The target was a putative LAGLIDADG homing endonuclease from the green algal class Trebouxiophyceae. The site on it was mostly helical, pairing a stretch near the C-terminus with a helix from much earlier in the chain, and it mixed hydrophobic side chains with charged ones. The binder was a nanobody.

Target sequence: MLELEQKDLLIGCILGDCNVQQNGINYRVAFDHSISQLEYVKWKHLVLQPYTTPIVEYSVYDKRNHKNYKKVRFKTLTKPFFNDYYQIFYTNKVKTIPQNIHEYLKSELALAVWYLDDGALRTDCRGLRLHTNSFSFQEVHLLKNVLKKNFEIDCQIHKQGKGFNIYIGTFNKQSEKFCDIIRPVVASKIPSMLYKFLKPCND

Starting nanobody: QVQLQESGGGLVQAGGSLRLSCAASGSVSGLNYMTWYRQAPGKQREWVATMAENGLTFYASSVEGRFTLSRDNAKNTVYLQMNSLKPEDTAVYYCNLWQGLERYWGQGTQVTVSS

Structure prediction before any mutation:
């Protein structure tokens, strides 16, 4: 049975970079990151004990850049209690946002992990972005609503190409407020990821 | 097997200053992430500040501009300079060291700010 911290981690990861995969009649969760985030992967692996397989390093050749990139991955064991996460977050093998997302995304840990996976401070120092461009507009709107309902964060949806991203701006200090919620969690649980709060611009 | 020793706590008037020290000893491989927390009576422990391995510092909004981290790598020691102290800064201050995913805690040092 999963502990609360494991559930909160999974919610953040599913909104971010992890994938819930069928294996036989049950499901497992796959995690995959750049080697530069090895400590972050090790932390996810530790939190999900005892339901994990070993971490594996591997290389990927990028034909466009003619370069090899080192990556790290692991998968959970295949267990019935992962089936619920597939049922909640997937429709026809595609990751989706459920209508009742506010019942799942409510912890500061889940919010922090979502940011660590898919967030970035803007290069123009005007706030931050959550990369949600794989979701439909209706789904991104649900995510906007849960940020307001559960965390009191106002944000906007920006069209980018054919997708939509969440923008949390500096107006009424919303980006500062967002970072104040999650930065202490990152500092206390996985400080190697604190670099995600460094401004990428000169003040 | 790392031991942390806090020092520098005490009683100070509002507006005053204190400097806390956190010295690491034992099997120290470096000061990877040194963090200060504080806990007032009846309250949850709260994050105060972190110094990353590369010397970058991060602060809680409640202390930014008033508290400053510094370090002495030769002594494996991190310092918290606390200026413009307020009664609400009264707490037991704990240091914490991260080495990889292992965490070590000090026993804490009391800071009391009188009005």
């Amino acid at each position: 049975m999963l502990e609360l911290e494991q559930k909160d981690l999974l919610i953040g990861c599913i909104l971010g970079d992890c994938n819930v995969q069928q294996n036989g009649i049950n499901y497992r969760v796959a995690f995959d990151h750049s080697i530069s985030q090895l400590e972050y992967v090790k932390w996810k692996h530790l939190v999900l004990q005892p339901y994990t397989t070993p971490i594996v390093e591997y290389s990927v050749y990028d034909k466009r850049n003619h370069k090899n990139y080192k990556k790290v991955r692991f998968k959970t064991l295949t267990k019935p209690f992962f089936n619920d996460y597939y049922q909640i977050f997937y429709t026809n093998k595609v990751k989706t946002i459920p209508q009742n997302i506010h019942e799942y995304l409510k912890s500061e840990l889940a919010l922090a992990v979502w940011y660590l996976d898919d967030g970035a401070l803007r290069t123009d120092c005007r706030g931050l972005r959550l990369h949600t461009n794989s979701f439909s507009f209706q789904e991104v709107h649900l995510l906007k609503n849960v940020l307001k309902k559960n965390f009191e964060i106002d944000c906007q949806i920006h069209k980018q190409g054919k997708g939509f991203n969440i923008y949390i701006g500096t107006f009424n200090k919303q980006s500062e407020k967002f970072c104040d919620i999650i930065r202490p969690v990152v500092a206390s649980k996985i400080p190697s990821m604190l670099y995600k709060f460094l401004k990428p611009c000169n003040d | 097997q790392v031991q942390l020793q806090e020092s520098g706590g005490g009683l100070v008037q509002a507006g005053g200053s204190l400097r806390l020290s956190c010295a690491a000893s034992g099997s120290v491989s470096g000061l990877n992430y040194m963090t200060w927390y504080r806990q007032a009576p009846g309250k949850q422990r709260e994050w105060v500040a972190t110094m990353a391995e590369n010397g970058l510092t991060f602060y809680a909004s409640s202390v930014e501009g008033r508290f400053t981290l510094s370090r002495d790598n030769a002594k494996n020691t991190v310092y918290l300079q606390m200026n413009s102290l307020k009664p609400e800064d009264t707490a037991v201050y704990y240091c914490n060291l991260w080495q990889g995913l292992e965490r070590y805690w000090g026993q804490g040092t009391q800071v009391t700010v009188s009005s």

Every structure and binding outcome described here was predicted by computer, and none was measured. Residues are numbered sequentially along each chain, without an antibody numbering scheme.

In the starting model, the nanobody used its framework as well as its three binding loops, the CDRs. Framework residue Trp47 lay against the target's Arg183, Pro184 and Ala187, while the binder's Tyr37 touched target Ser188 and its Ser61 hydrogen-bonded to target Asp180. CDR1 met the target at Pro191 and Ser192, CDR2 at Leu194 and Leu198, and CDR3 at Lys42, Trp43, Ser188, Lys189 and Pro191. Each trial was compared with the parent sequence, meaning the best design up to that point.

Trial 1 combined L56V in CDR2 with W98Y in CDR3 and gave a large predicted gain. The binder's Val56 rested on target Leu198, as the leucine had. Its Trp98 had touched target Lys189 and Pro191, whereas the smaller Tyr98 kept only Pro191. Elsewhere, binder Tyr37 gained a hydrogen bond to target Ser188, and binder Arg103 settled against that serine and bonded to the backbone of target Ala187. A smaller ring may have let the surfaces fit more closely, but this trial alone could not divide the credit. Both mutations were carried forward.

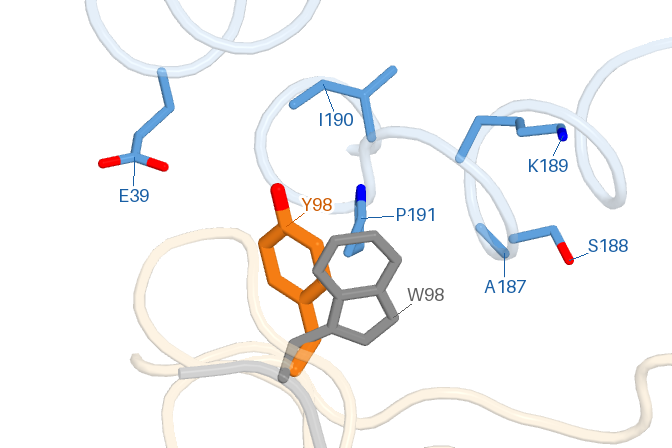
W98Y is shown with the old side chain in gray, the new one in orange and target residues, including Glu39, Lys189 and Pro191, in blue. Each close-up shows one of several predicted models, with close polar atoms joined by dashes; only those that persist from model to model count as bonds in the text.

Trial 2, G100N in CDR3, left the prediction about level. Neither the glycine nor the asparagine made a lasting contact with the target, so the added amide apparently had nothing to work with. The parent sequence kept Gly100.

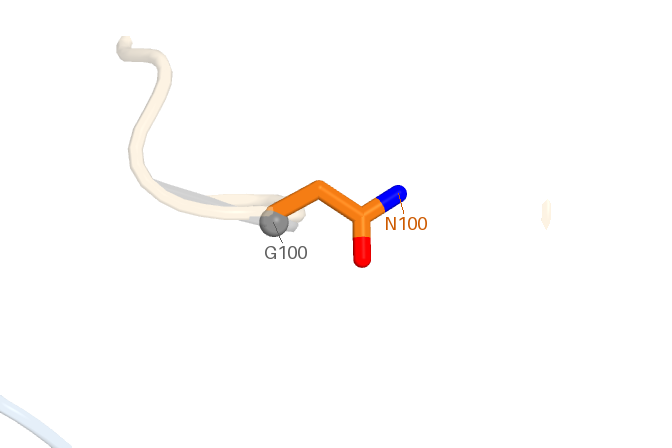
G100N is shown, with no target residue near enough to draw.

In trial 3, V56Q came out far behind in the prediction. The binder's Val56 had sat against target Leu198, and with glutamine there the nanobody could not be placed reliably. Leucine and valine had both offered a nonpolar surface, which suggests that a polar amide was a poor partner for this hydrophobic spot. Valine stayed.

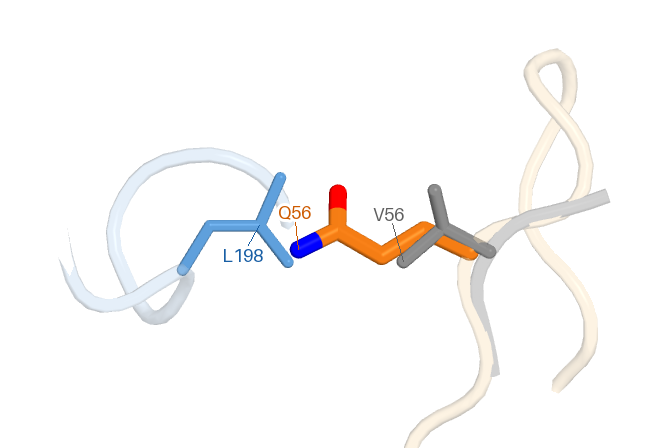
V56Q is overlaid on the parent's pose beside target Leu198.

Trial 4 introduced R103H in CDR3 and was favored by the calculation. Arginine had bonded to the backbone of target Ala187 and Ser188 and leaned on the serine. Histidine retained only the backbone bond to Ser188, and binder Tyr37 lost its hydrogen bond to the same residue. These losses do not explain the gain, although a compact ring may cost less to hold in place than a long, charged chain. His103 joined the parent sequence.

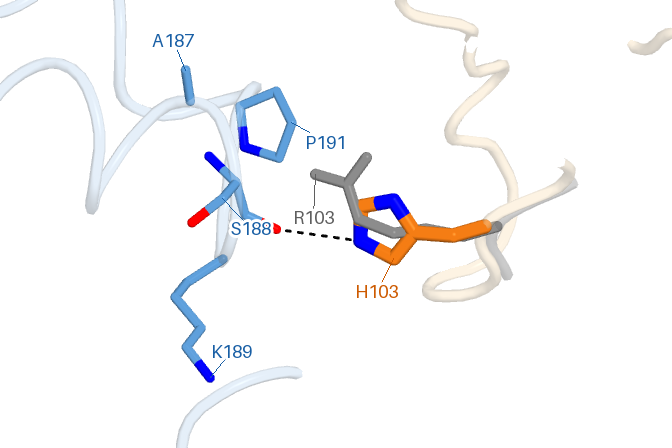
R103H appears with target Ala187, Ser188, Lys189 and Pro191.

Trial 5 paired F58P in CDR2 with Y98N, for a large predicted loss. In the parent, binder Phe58 covered target Leu194 and Leu198, while binder Tyr98 touched target Pro191 and now also lay against target Glu39 and hydrogen-bonded to it. The variant gave no dependable model of the complex. Both aromatic rings were gone, and proline might also have distorted the backbone, so the blame could not be pinned on either mutation. Neither was kept.

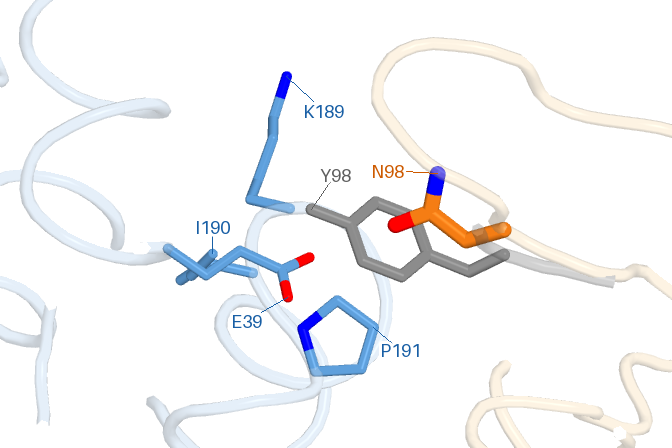
Y98N is superimposed on the parent's pose near target Glu39, Lys189 and Pro191.

Trial 6 made Y98N alone, and it was disfavored by the calculation. Asparagine still touched target Pro191 but lost the contact with Glu39, probably because it was too short to reach. The setback was smaller than in trial 5, implying that F58P had done additional harm there. Tyr98 remained.

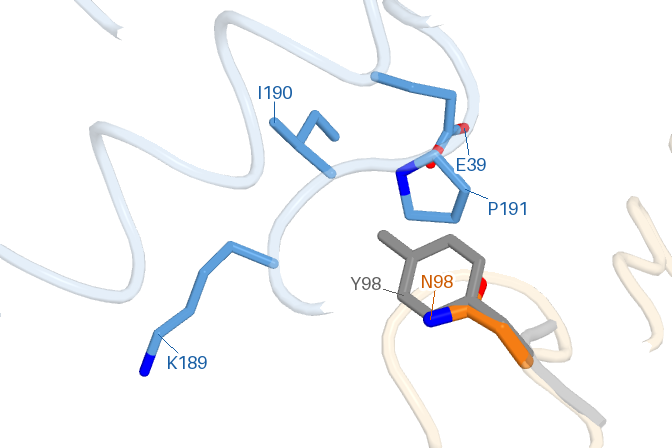
Y98N is shown among target Glu39, Lys189, Ile190 and Pro191.

With Y59N in CDR2, trial 7 made essentially no difference to the prediction. Tyrosine and asparagine both hydrogen-bonded to target Arg183 through the binder's backbone, an interaction that need not depend much on the side chain. The parent sequence was unchanged.

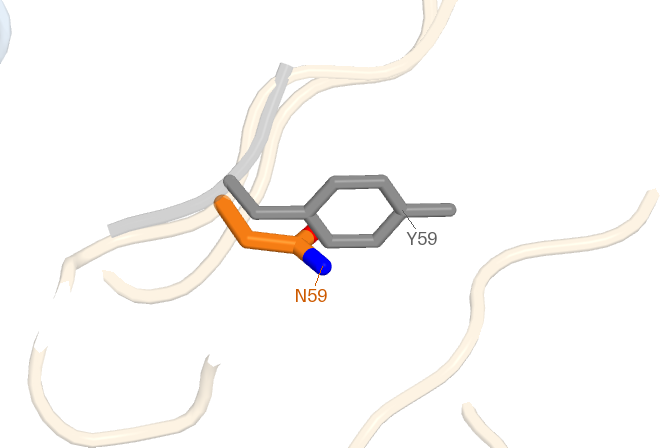
Y59N is pictured with no target residue within drawing range.

Trial 8, Y98L, produced a large predicted loss. Leucine kept the contact with target Pro191 but gave up Glu39, having no group that could donate a hydrogen bond to a carboxylate. The binder's Leu101 also came away from target Trp43. Hydrophobicity alone seemed insufficient at position 98, and the mutation was dropped.

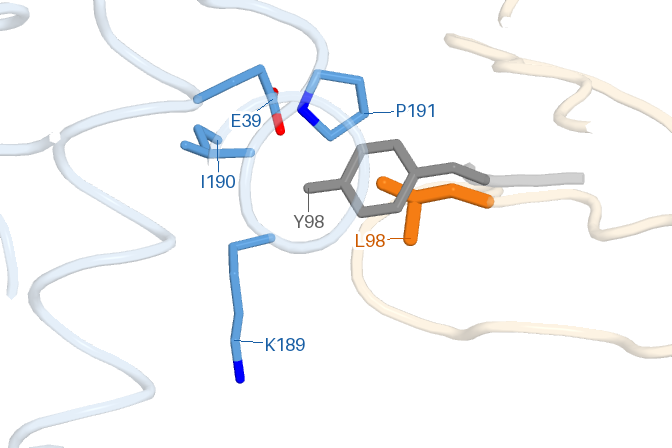
Y98L is drawn alongside target Glu39, Lys189 and Pro191.

Trial 9 restored the starting residue with Y98W and was strongly disfavored by the calculation. Tryptophan touched target Lys189 and Pro191 in place of tyrosine's Glu39 and Pro191, and binder His103 lost its bond to the backbone of target Ser188. The bulkier ring may have shifted CDR3. This reversal was discarded, but it suggested that W98Y had contributed substantially in trial 1.

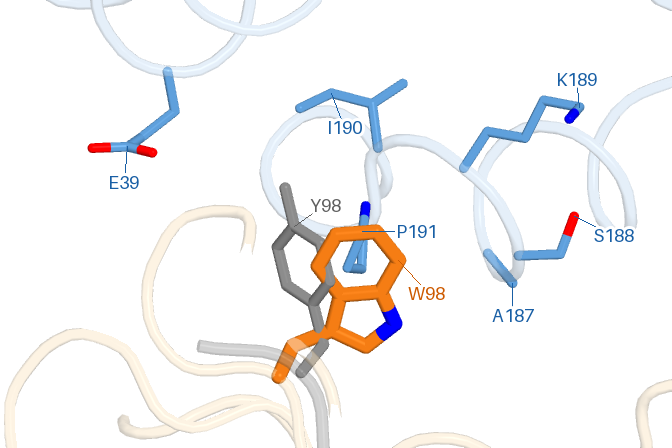
Y98W is seen with target Glu39, Ser188, Lys189 and Pro191.

In trial 10, the CDR1 mutation Y33R fell far behind in the prediction. The binder's Tyr33 had rested on target Pro191 and Ser192, and no convincing arrangement emerged for the arginine variant. Aromatic faces stack well against proline rings, and a flexible, charged side chain was probably a poor substitute. Tyr33 was retained.

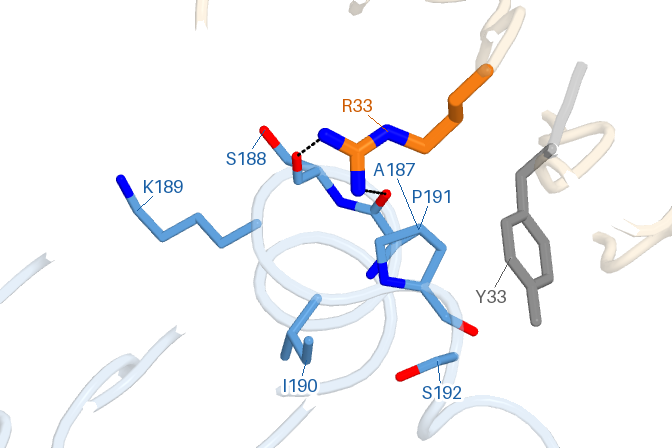
Y33R is laid onto the parent's pose next to target residues Ala187 through Ser192.

Trial 11, Y59F, came out roughly even with the parent sequence. The binder's backbone bond to target Arg183 gave way to a glancing contact. Together with Y59N, this suggested that neither the tyrosine side chain nor that bond contributed much. The mutation was not adopted.

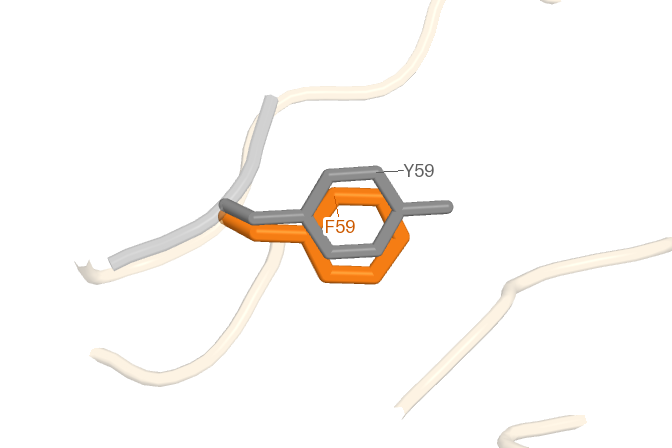
Y59F is displayed without target residues, as none lies close enough.

Trial 12 tested F58M, and the result was a large predicted loss. Methionine touched target Leu194 and Leu198 just as phenylalanine had, so the contacts alone do not account for the drop. A flat, rigid ring may cover those leucines better than a thin, flexible chain. Phe58 stayed in place.

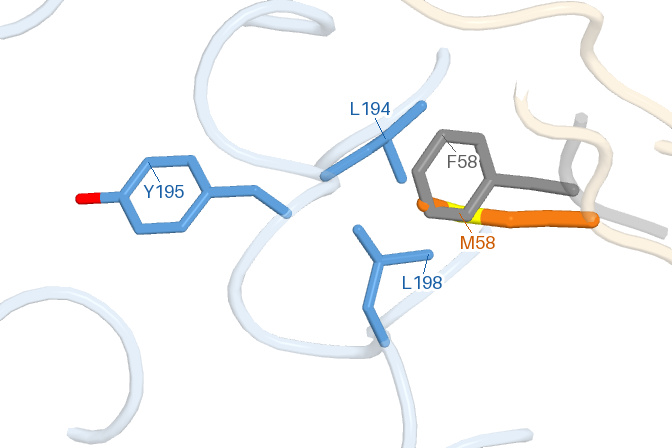
F58M is shown facing target Leu194, Tyr195 and Leu198.

F58Y, in trial 13, was about neutral in the calculation. Tyrosine preserved the packing against target Leu194 and Leu198 and added a hydrogen bond to the backbone of target Tyr195. That bond may only have repaid the cost of taking the hydroxyl out of water. The parent sequence again kept phenylalanine.

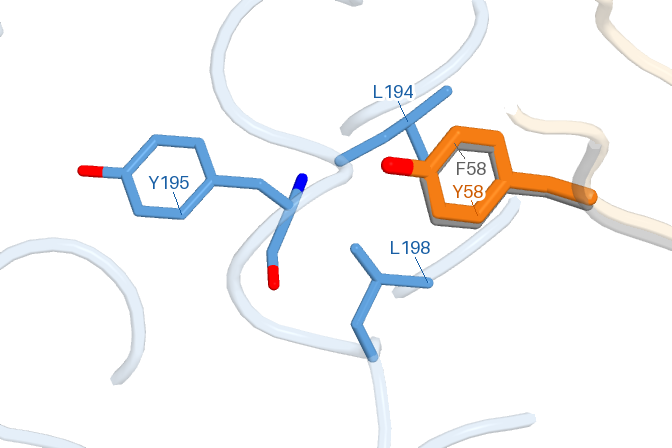
F58Y appears beside target Leu194, Tyr195 and Leu198.

Trial 14, Y98H, came out behind in the prediction. Histidine held on to target Pro191 but not Glu39. New contacts appeared elsewhere, between binder Leu31 and target Glu39 and between binder Leu101 and target Leu46, yet they apparently did not compensate. Like asparagine, histidine can donate a hydrogen bond but lacks tyrosine's reach, so the likely problem was geometry. Tyr98 was kept.

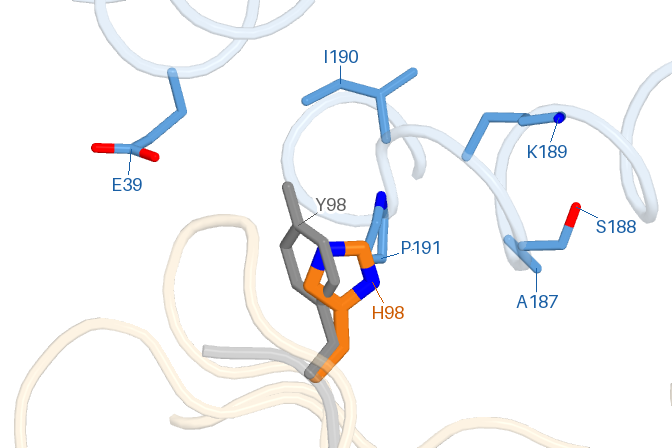
Y98H is pictured with target Glu39, Lys189 and Pro191.

Trial 15 made F58W and yielded a predicted gain. Like phenylalanine, tryptophan lay across target Leu194 and Leu198, and it also hydrogen-bonded to the backbone of Leu194. Since tyrosine's extra bond had brought no clear benefit, the advantage may have come from the broader ring, a better-placed bond, or both. Trp58 was carried forward.

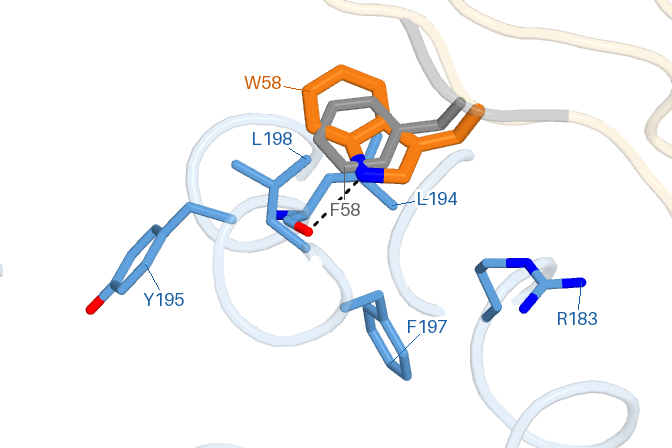
F58W is shown with target Arg183, Leu194, Tyr195, Phe197 and Leu198.

The best design overall carried L56V, F58W, W98Y and R103H. It came out far ahead of the starting nanobody in the prediction, with a confidently modelled interface.

Final nanobody: QVQLQESGGGLVQAGGSLRLSCAASGSVSGLNYMTWYRQAPGKQREWVATMAENGVTWYASSVEGRFTLSRDNAKNTVYLQMNSLKPEDTAVYYCNLYQGLEHYWGQGTQVTVSS

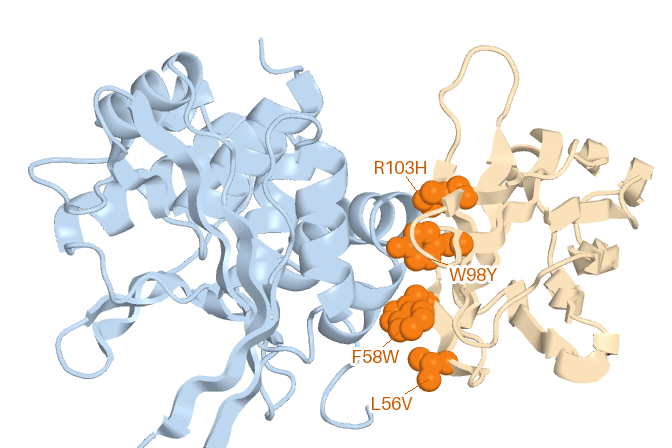
The whole final complex is shown with the target in pale blue, the binder in pale orange and the side chains that differ from the start as orange spheres.

For this target, the predictions favor aromatic rings over the exposed leucines and proline. Binder position 58 did best with tryptophan against target Leu194 and Leu198, followed by phenylalanine or tyrosine, with a nonpolar residue such as valine nearby at position 56. Target Pro191 was well served by the binder's Tyr33 and Tyr98, and tyrosine was the only residue tried at 98 that also bonded to target Glu39. At binder position 103, beside target Ser188, histidine was preferred to arginine. The binder's Tyr37, Trp47, Thr50, Ser61 and Leu101 also lined the interface but were never varied, while positions 59 and 100 tolerated the mutations tried.

The predictions argue against a polar glutamine at binder position 56, a charged arginine at 33, and methionine or probably proline at 58. At 98 they disfavor shorter polar, aliphatic and bulkier replacements alike, pointing to a side chain that can both rest on the target's proline and reach its glutamate.